Mutation trials on a minibinder against a DUF4783 domain-containing protein

The target was a DUF4783 domain-containing protein from Bacteroidota.

Target sequence: MKKYFTSLLVFASLCSFTFATGIDDVLSALKSGNATQVAKYFDKTVDITLPGKSNNYSKSQAEVVLKDFFRINSIRAFNIIHQGENAGSQYCIGNLVTSNGTFRTTIFMKQKGDKQALQELRFETR

Starting binder sequence: SPEEDLLRATLQRLADEYFFPGRSAHEQETAAKAAGEPQRIVDMFKRRKIMYQRLLSRAVDGLDAM

Modelled complex:
Amino acid sequence: MKKYFTSLLVFASLCSFTFATGIDDVLSALKSGNATQVAKYFDKTVDITLPGKSNNYSKSQAEVVLKDFFRINSIRAFNIIHQGENAGSQYCIGNLVTSNGTFRTTIFMKQKGDKQALQELRFETR
Amino acid sequence: SPEEDLLRATLQRLADEYFFPGRSAHEQETAAKAAGEPQRIVDMFKRRKIMYQRLLSRAVDGLDAM
Repeated sequence: MKKYFTSLLVFASLCSFTFATGIDDVLSALKSGNATQVAKYFDKTVDITLPGKSNNYSKSQAEVVLKDFFRINSIRAFNIIHQGENAGSQYCIGNLVTSNGTFRTTIFMKQKGDKQALQELRFETR
Repeated sequence: SPEEDLLRATLQRLADEYFFPGRSAHEQETAAKAAGEPQRIVDMFKRRKIMYQRLLSRAVDGLDAM
């Protein structure tokens, strides 16, 4: 009786811990160069920084900008340097390896209700 | 390993000191724009944001070179 109760509590805790996946979906989409899949997570507006250019875009404009970036820079890999969270928001700093070199990449997602919204993408030359 | 733990702790400290203050400055810039604050106030938050972004970028580059 005690043994099964303790096991159930541990299992439920682990399941809760493993369900925060919004940034993982974004990272997977980046690795595959799938701008449309990344754009599903865009907030109403999102800040995108590219080499020499930084603007706040609407969700639909940001998708176009990201599609063009992936078209010009064919994605080879994404390597995580650091990933974490603070107060429900999630972030990642990494290296996006492309046909035109490696970009230092920063991703910030904010918790909004029961979902995460992507508010910032940065791609900077190293 | 101790080396991996030190690197993780260093990156967490950089996030606390540079990344999150940069996010805060960005949110202040956004709020100032939405509130119709003078451009000099909006630009103050923008410059603060850029300062933290540069600090973070330089620090992470230094760790990568190690």

All structures and binding effects below were predicted by a model, and experiments might show something different.

1. R8K changed Arg8 in the binder's first helix, which only grazed target His82. The modelled interaction was essentially unchanged, and the starting design remained the baseline. Lys8 brushed the same histidine, suggesting that either long, positive side chain suited this marginal contact.

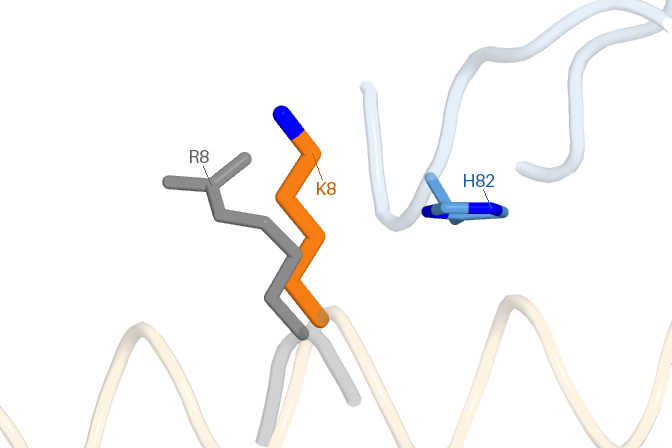
R8K beside target His82, with the old side chain in gray, the new one in orange and the target in blue. The close-ups each come from a single predicted structure, whose polar contacts are dashed; a bond that most other predictions lack is treated as absent in the text.

2. S24A removed the hydroxyl from Ser24, a first-helix residue with no stable target contact. The mutation was computed to be neutral and was not kept. Ala24 did not engage the target either, so there was probably little at the interface to gain or lose.

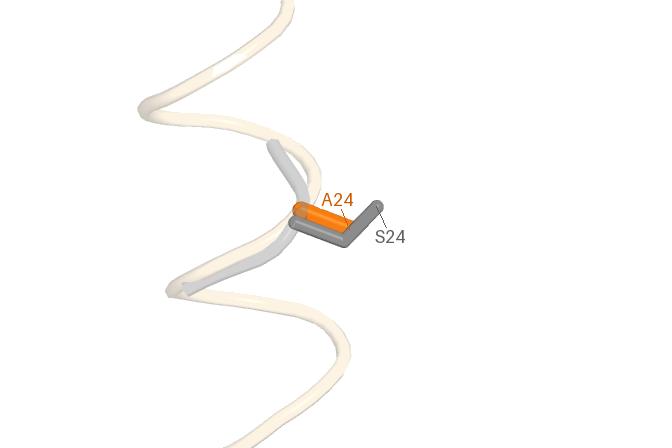
S24A, with no target residue close enough to be drawn.

3. F19R put a charged side chain in place of first-helix Phe19, which rested against target Tyr91, Thr106 and Phe108. The modelled interaction became much weaker, and Phe19 was retained. The variant could not be placed reliably on the target. A likely reason was the cost of burying a charge on a largely aromatic patch that had held a nonpolar ring.

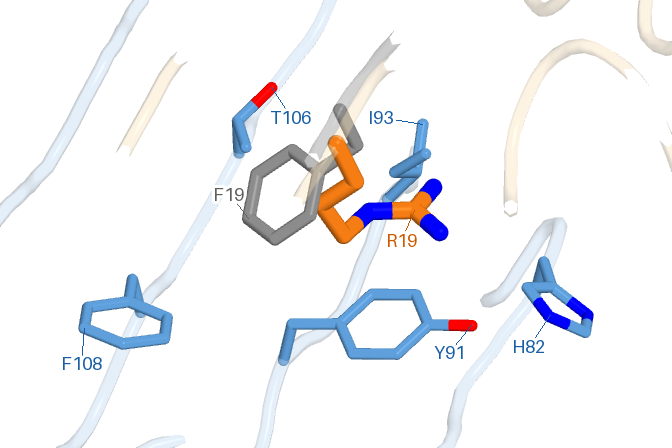
F19R laid onto the earlier design's pose, with target His82, Tyr91, Ile93, Thr106 and Phe108.

4. L56R replaced Leu56 in the binder's second helix, where it lay against target Ile93. This was computed to be strongly unfavorable, and the baseline stood. No well-defined binding arrangement emerged. Isoleucine offers nothing to offset a charge, so arginine probably spoiled a hydrophobic contact without supplying a polar one.

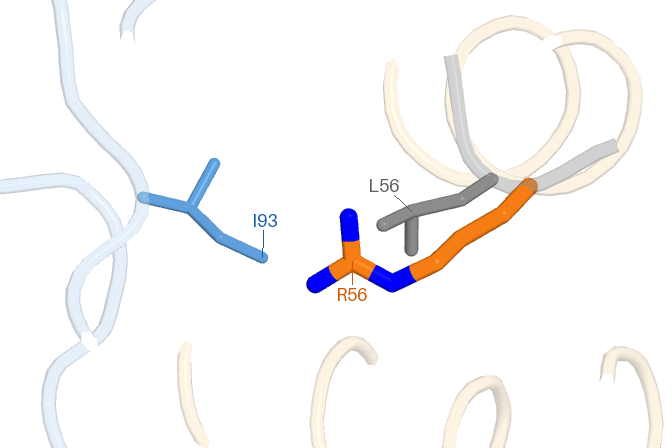
L56R laid onto the earlier design's pose, with target Ile93.

5. Q53L altered second-helix Gln53, which leaned on target Arg122 and hydrogen-bonded to it. The modelled interaction stayed about as strong, and the mutation was not carried forward. Leu53 still touched Arg122, without the hydrogen bond. Elsewhere, binder Tyr18 gained packing and a hydrogen bond with target Glu120, and binder Phe20 reached target Ser89. Binder Arg23 lost its links to target Gln119 and Glu120, and binder Leu11 left target Ile81. These gains and losses may have roughly cancelled.

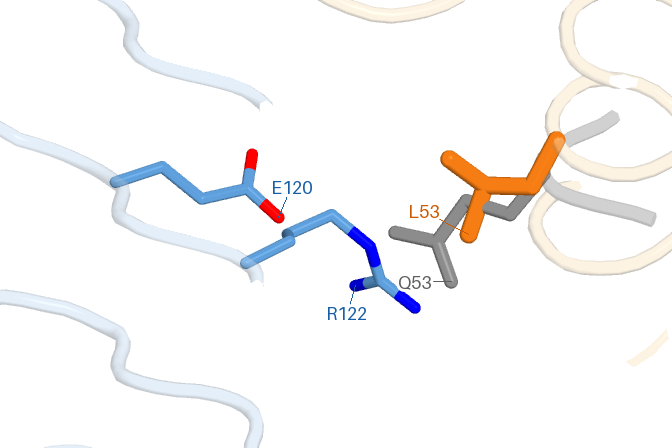
Q53L with target Glu120 and Arg122.

6. D61W placed a bulky aromatic ring on the second helix, where Asp61 formed a salt bridge with target Arg104. The modelled interaction got weaker, so Asp61 stayed. The variant's position on the target was too uncertain to assign new contacts. Tryptophan cannot form a salt bridge, and its size may also have fitted poorly where a short acid had been.

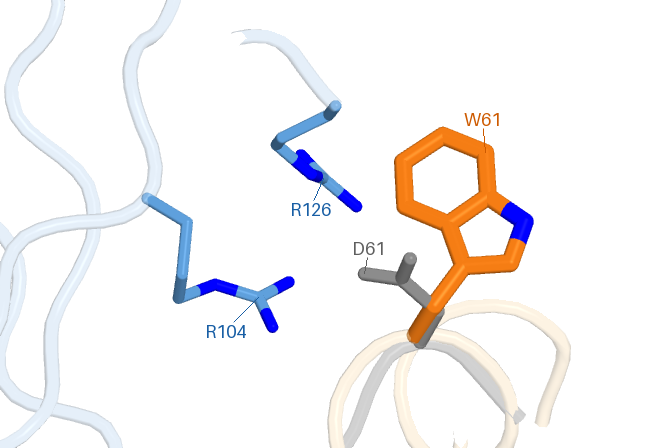
D61W laid onto the earlier design's pose, with target Arg104 and Arg126.

7. V60D introduced an acid at second-helix Val60, which sat against target Ile81 and Arg104. The mutation was computed to be highly unfavorable and was discarded. The prediction did not settle on a dependable complex. Although Arg104 was a possible charge partner, stripping water from a carboxylate beside Ile81 probably cost more than that pairing could return.

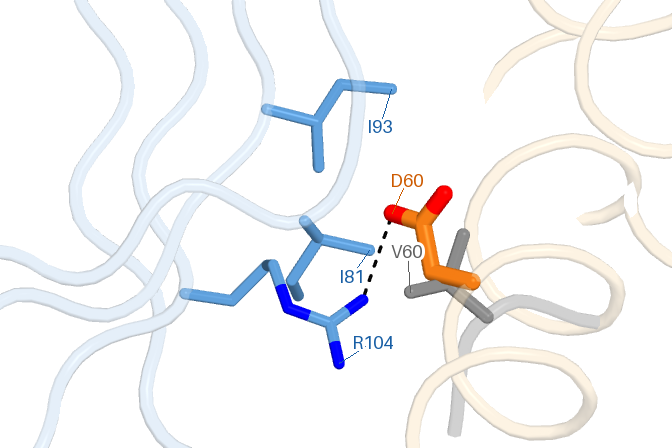
V60D with target Ile81, Ile93 and Arg104.

8. V60A trimmed the same valine, which touched target Ile81 and Arg104, to a methyl side chain. There was no appreciable change in the modelled interaction, and the baseline kept Val60. Ala60 contacted only Arg104. Binder Arg8 gained a hydrogen bond to the backbone of target Ile81, and binder Tyr18 engaged target Glu120, while binder Leu11 lost Ile81 and binder Arg23 lost target Phe108 and Gln119. Taken with V60D, this suggested that nonpolar character mattered more here than size.

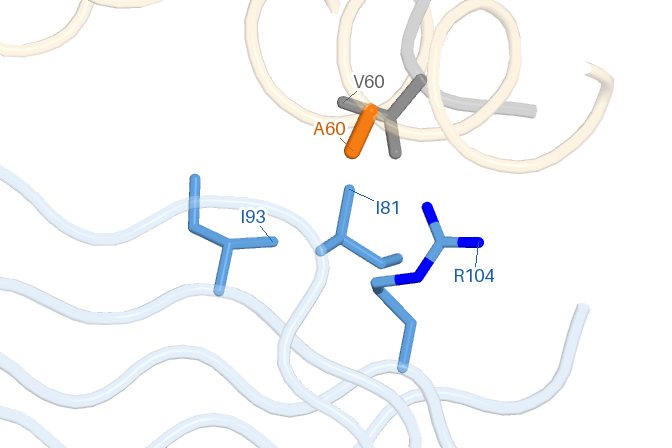
V60A with target Ile81, Ile93 and Arg104.

9. R23V shortened first-helix Arg23, which lay along target Phe108, hydrogen-bonded to target Gln119 and formed a salt bridge with target Glu120. The modelled interaction weakened sharply, and the mutation was dropped. No trustworthy placement was found for the variant. Valine has neither the reach nor the charge of arginine, and presumably could not replace its mix of nonpolar and polar contacts.

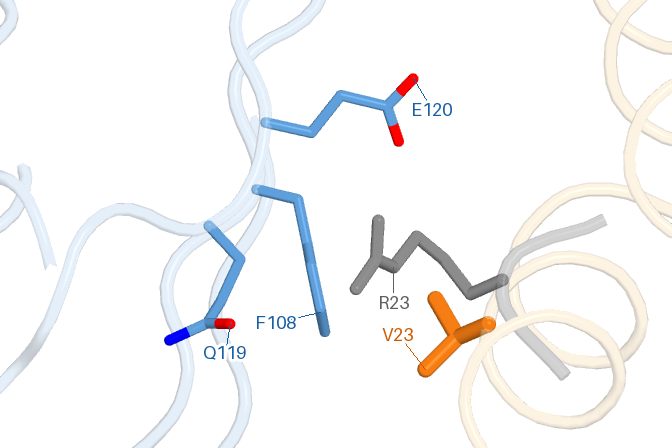
R23V with target Phe108, Gln119 and Glu120.

10. D64E added a methylene group to Asp64, near the end of the second helix, which formed salt bridges with target Arg104 and Arg126. The modelled interaction became much stronger, and this variant became the baseline. Glu64 kept both salt bridges while also packing against target Ile81 and hydrogen-bonding to target Asn95. The extra length apparently brought new partners within reach without sacrificing the charge pairing.

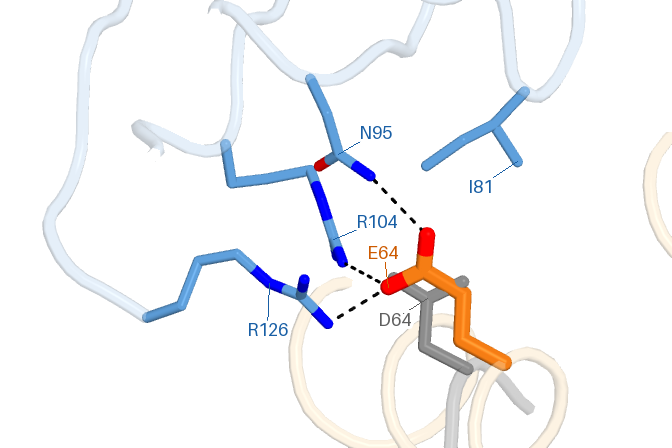
D64E with target Ile81, Asn95, Arg104 and Arg126.

11. D16N neutralized first-helix Asp16, which made only glancing contact with target Asn86. Against the baseline carrying D64E, the computed effect was negligible, and the mutation was left out. Asn16 had no persistent target contact, so the charge seemed to contribute little in this arrangement.

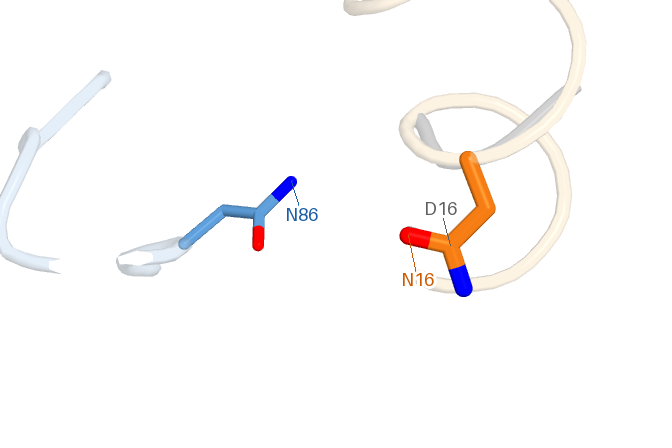
D16N with target Asn86.

12. D61E lengthened second-helix Asp61, which in this baseline formed salt bridges with target Arg104 and Arg126. The change was computed to be unfavorable and was not adopted. Glu61 only skimmed the two arginines. Since the charge was preserved, geometry was the likely cause: the extension that had helped at position 64 seemed here to carry the carboxylate out of pairing position.

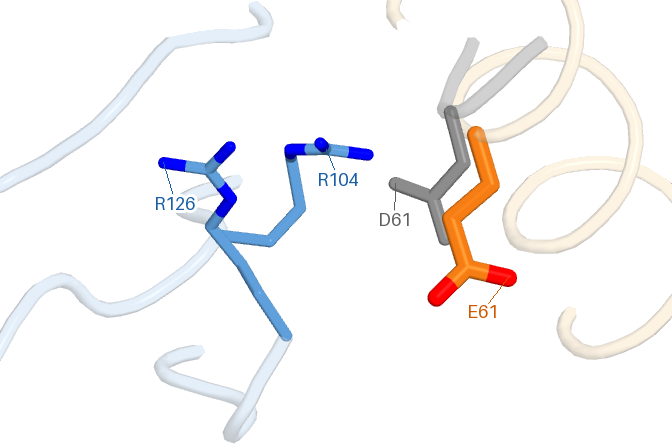
D61E with target Arg104 and Arg126.

13. F19M put a flexible, sulfur-containing side chain at first-helix Phe19, whose ring contacted target Tyr91, Thr106 and Phe108. It was computed to be strongly favorable and joined D64E in the baseline. Met19 kept Tyr91 and Phe108 but gave up Thr106. Along the same helix, Gln12 now rested on target His82, and Asp16 hydrogen-bonded to His82 and gained a backbone hydrogen bond with Tyr91. Binder Leu11 lost target Ile81 and His82, and binder Ala15 lost Tyr91. Methionine may have kept the aromatic patch covered while letting the helix settle differently.

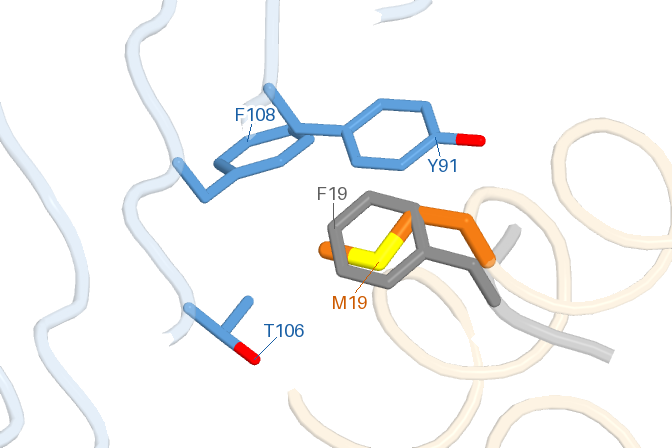
F19M with target Tyr91, Thr106 and Phe108.

14. H26K replaced first-helix His26, which both packed against target Asp47 and hydrogen-bonded to it. The modelled interaction was far weaker than in the baseline, so His26 was kept. Lys26 formed salt bridges with target Asp47 and Glu120, but the binder shifted. Its Arg8 and Leu11 took up contacts with target His82, while the Gln12 and Asp16 contacts gained with F19M disappeared. The new charge pairs may have come at the expense of a better overall fit.

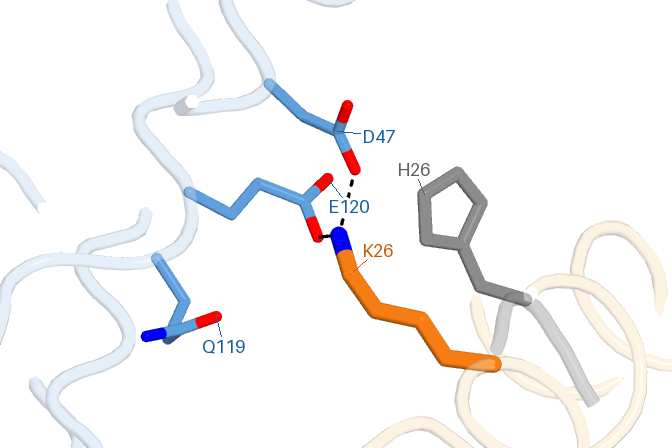
H26K with target Asp47, Gln119 and Glu120.

15. Q12K added a positive charge at first-helix Gln12, which lay against target His82. The modelled interaction held roughly steady, and the baseline was left as it was. Lys12 made the same contact, suggesting that it depended more on the side chain's aliphatic stem than on its tip.

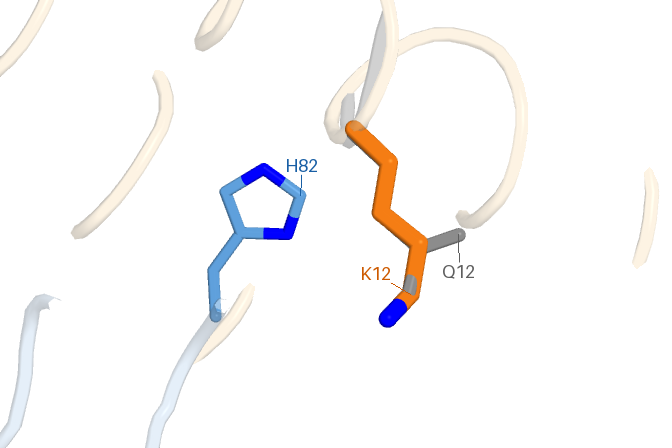
Q12K with target His82.

16. M66Q changed the binder's C-terminal Met66, a loop residue with no lasting target contact. The mutation was computed to be very unfavorable and was not retained. Gln66 had no stable contact either, yet the binder moved. Its Arg8 engaged target His82 and the backbone of target Ile81, while its Gln12 and Asp16 lost their His82 contacts and the backbone hydrogen bond with target Tyr91 disappeared. The contacts did not explain why this mutation caused a shift.

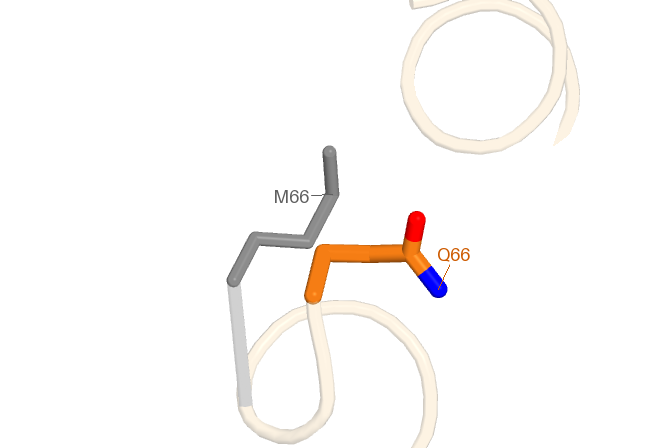
M66Q, with no target residue close enough to be drawn.

The best design overall carried F19M and D64E. Its modelled interaction was much stronger than that of the starting design, and its interface was predicted with confidence.

Final binder sequence: SPEEDLLRATLQRLADEYMFPGRSAHEQETAAKAAGEPQRIVDMFKRRKIMYQRLLSRAVDGLEAM

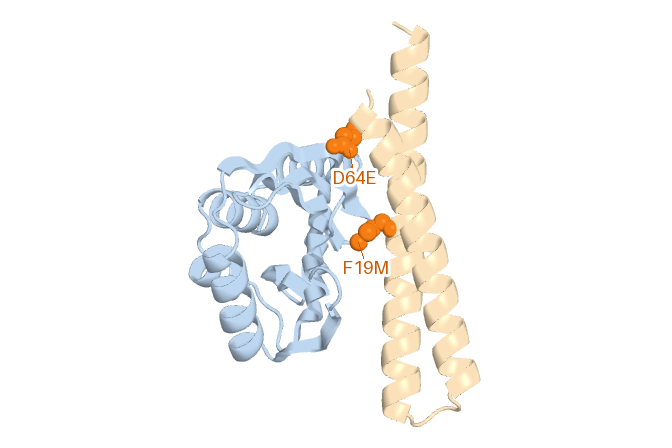
The whole final complex, with the target in pale blue, the binder in pale orange and the side chains changed by F19M and D64E as orange spheres.

The predictions favored two helices laid against the target's strands, with nonpolar contacts flanked by well-placed charges. On the first helix, target Tyr91 and Phe108 were covered by binder Met19 and Phe20, and position 19 did better with flexible methionine than with phenylalanine. Position 23 favored long, positive arginine over valine, reaching target Asp47, Phe108, Gln119 and Glu120 in the final design. Position 26 favored histidine over lysine beside Asp47. Binder Gln12 and Asp16 met target His82, with lysine also tolerated at 12. Binder Glu27 paired with target Lys110, although it, like Phe20, was never varied.

On the second helix, the predictions favored nonpolar Leu56 against target Ile93 and a small nonpolar residue, valine or alanine, at 60. The basic patch of target Arg104 and Arg126 was best matched by acids of particular lengths, aspartate at 61 and glutamate at 64. The predictions argued against arginine at 19 or 56, aspartate at 60, and larger side chains at 61. They also disfavored the mutations that shifted the binder and broke its Gln12 and Asp16 contacts, even when the new residue added salt bridges or, as at 66, had no steady target contact of its own.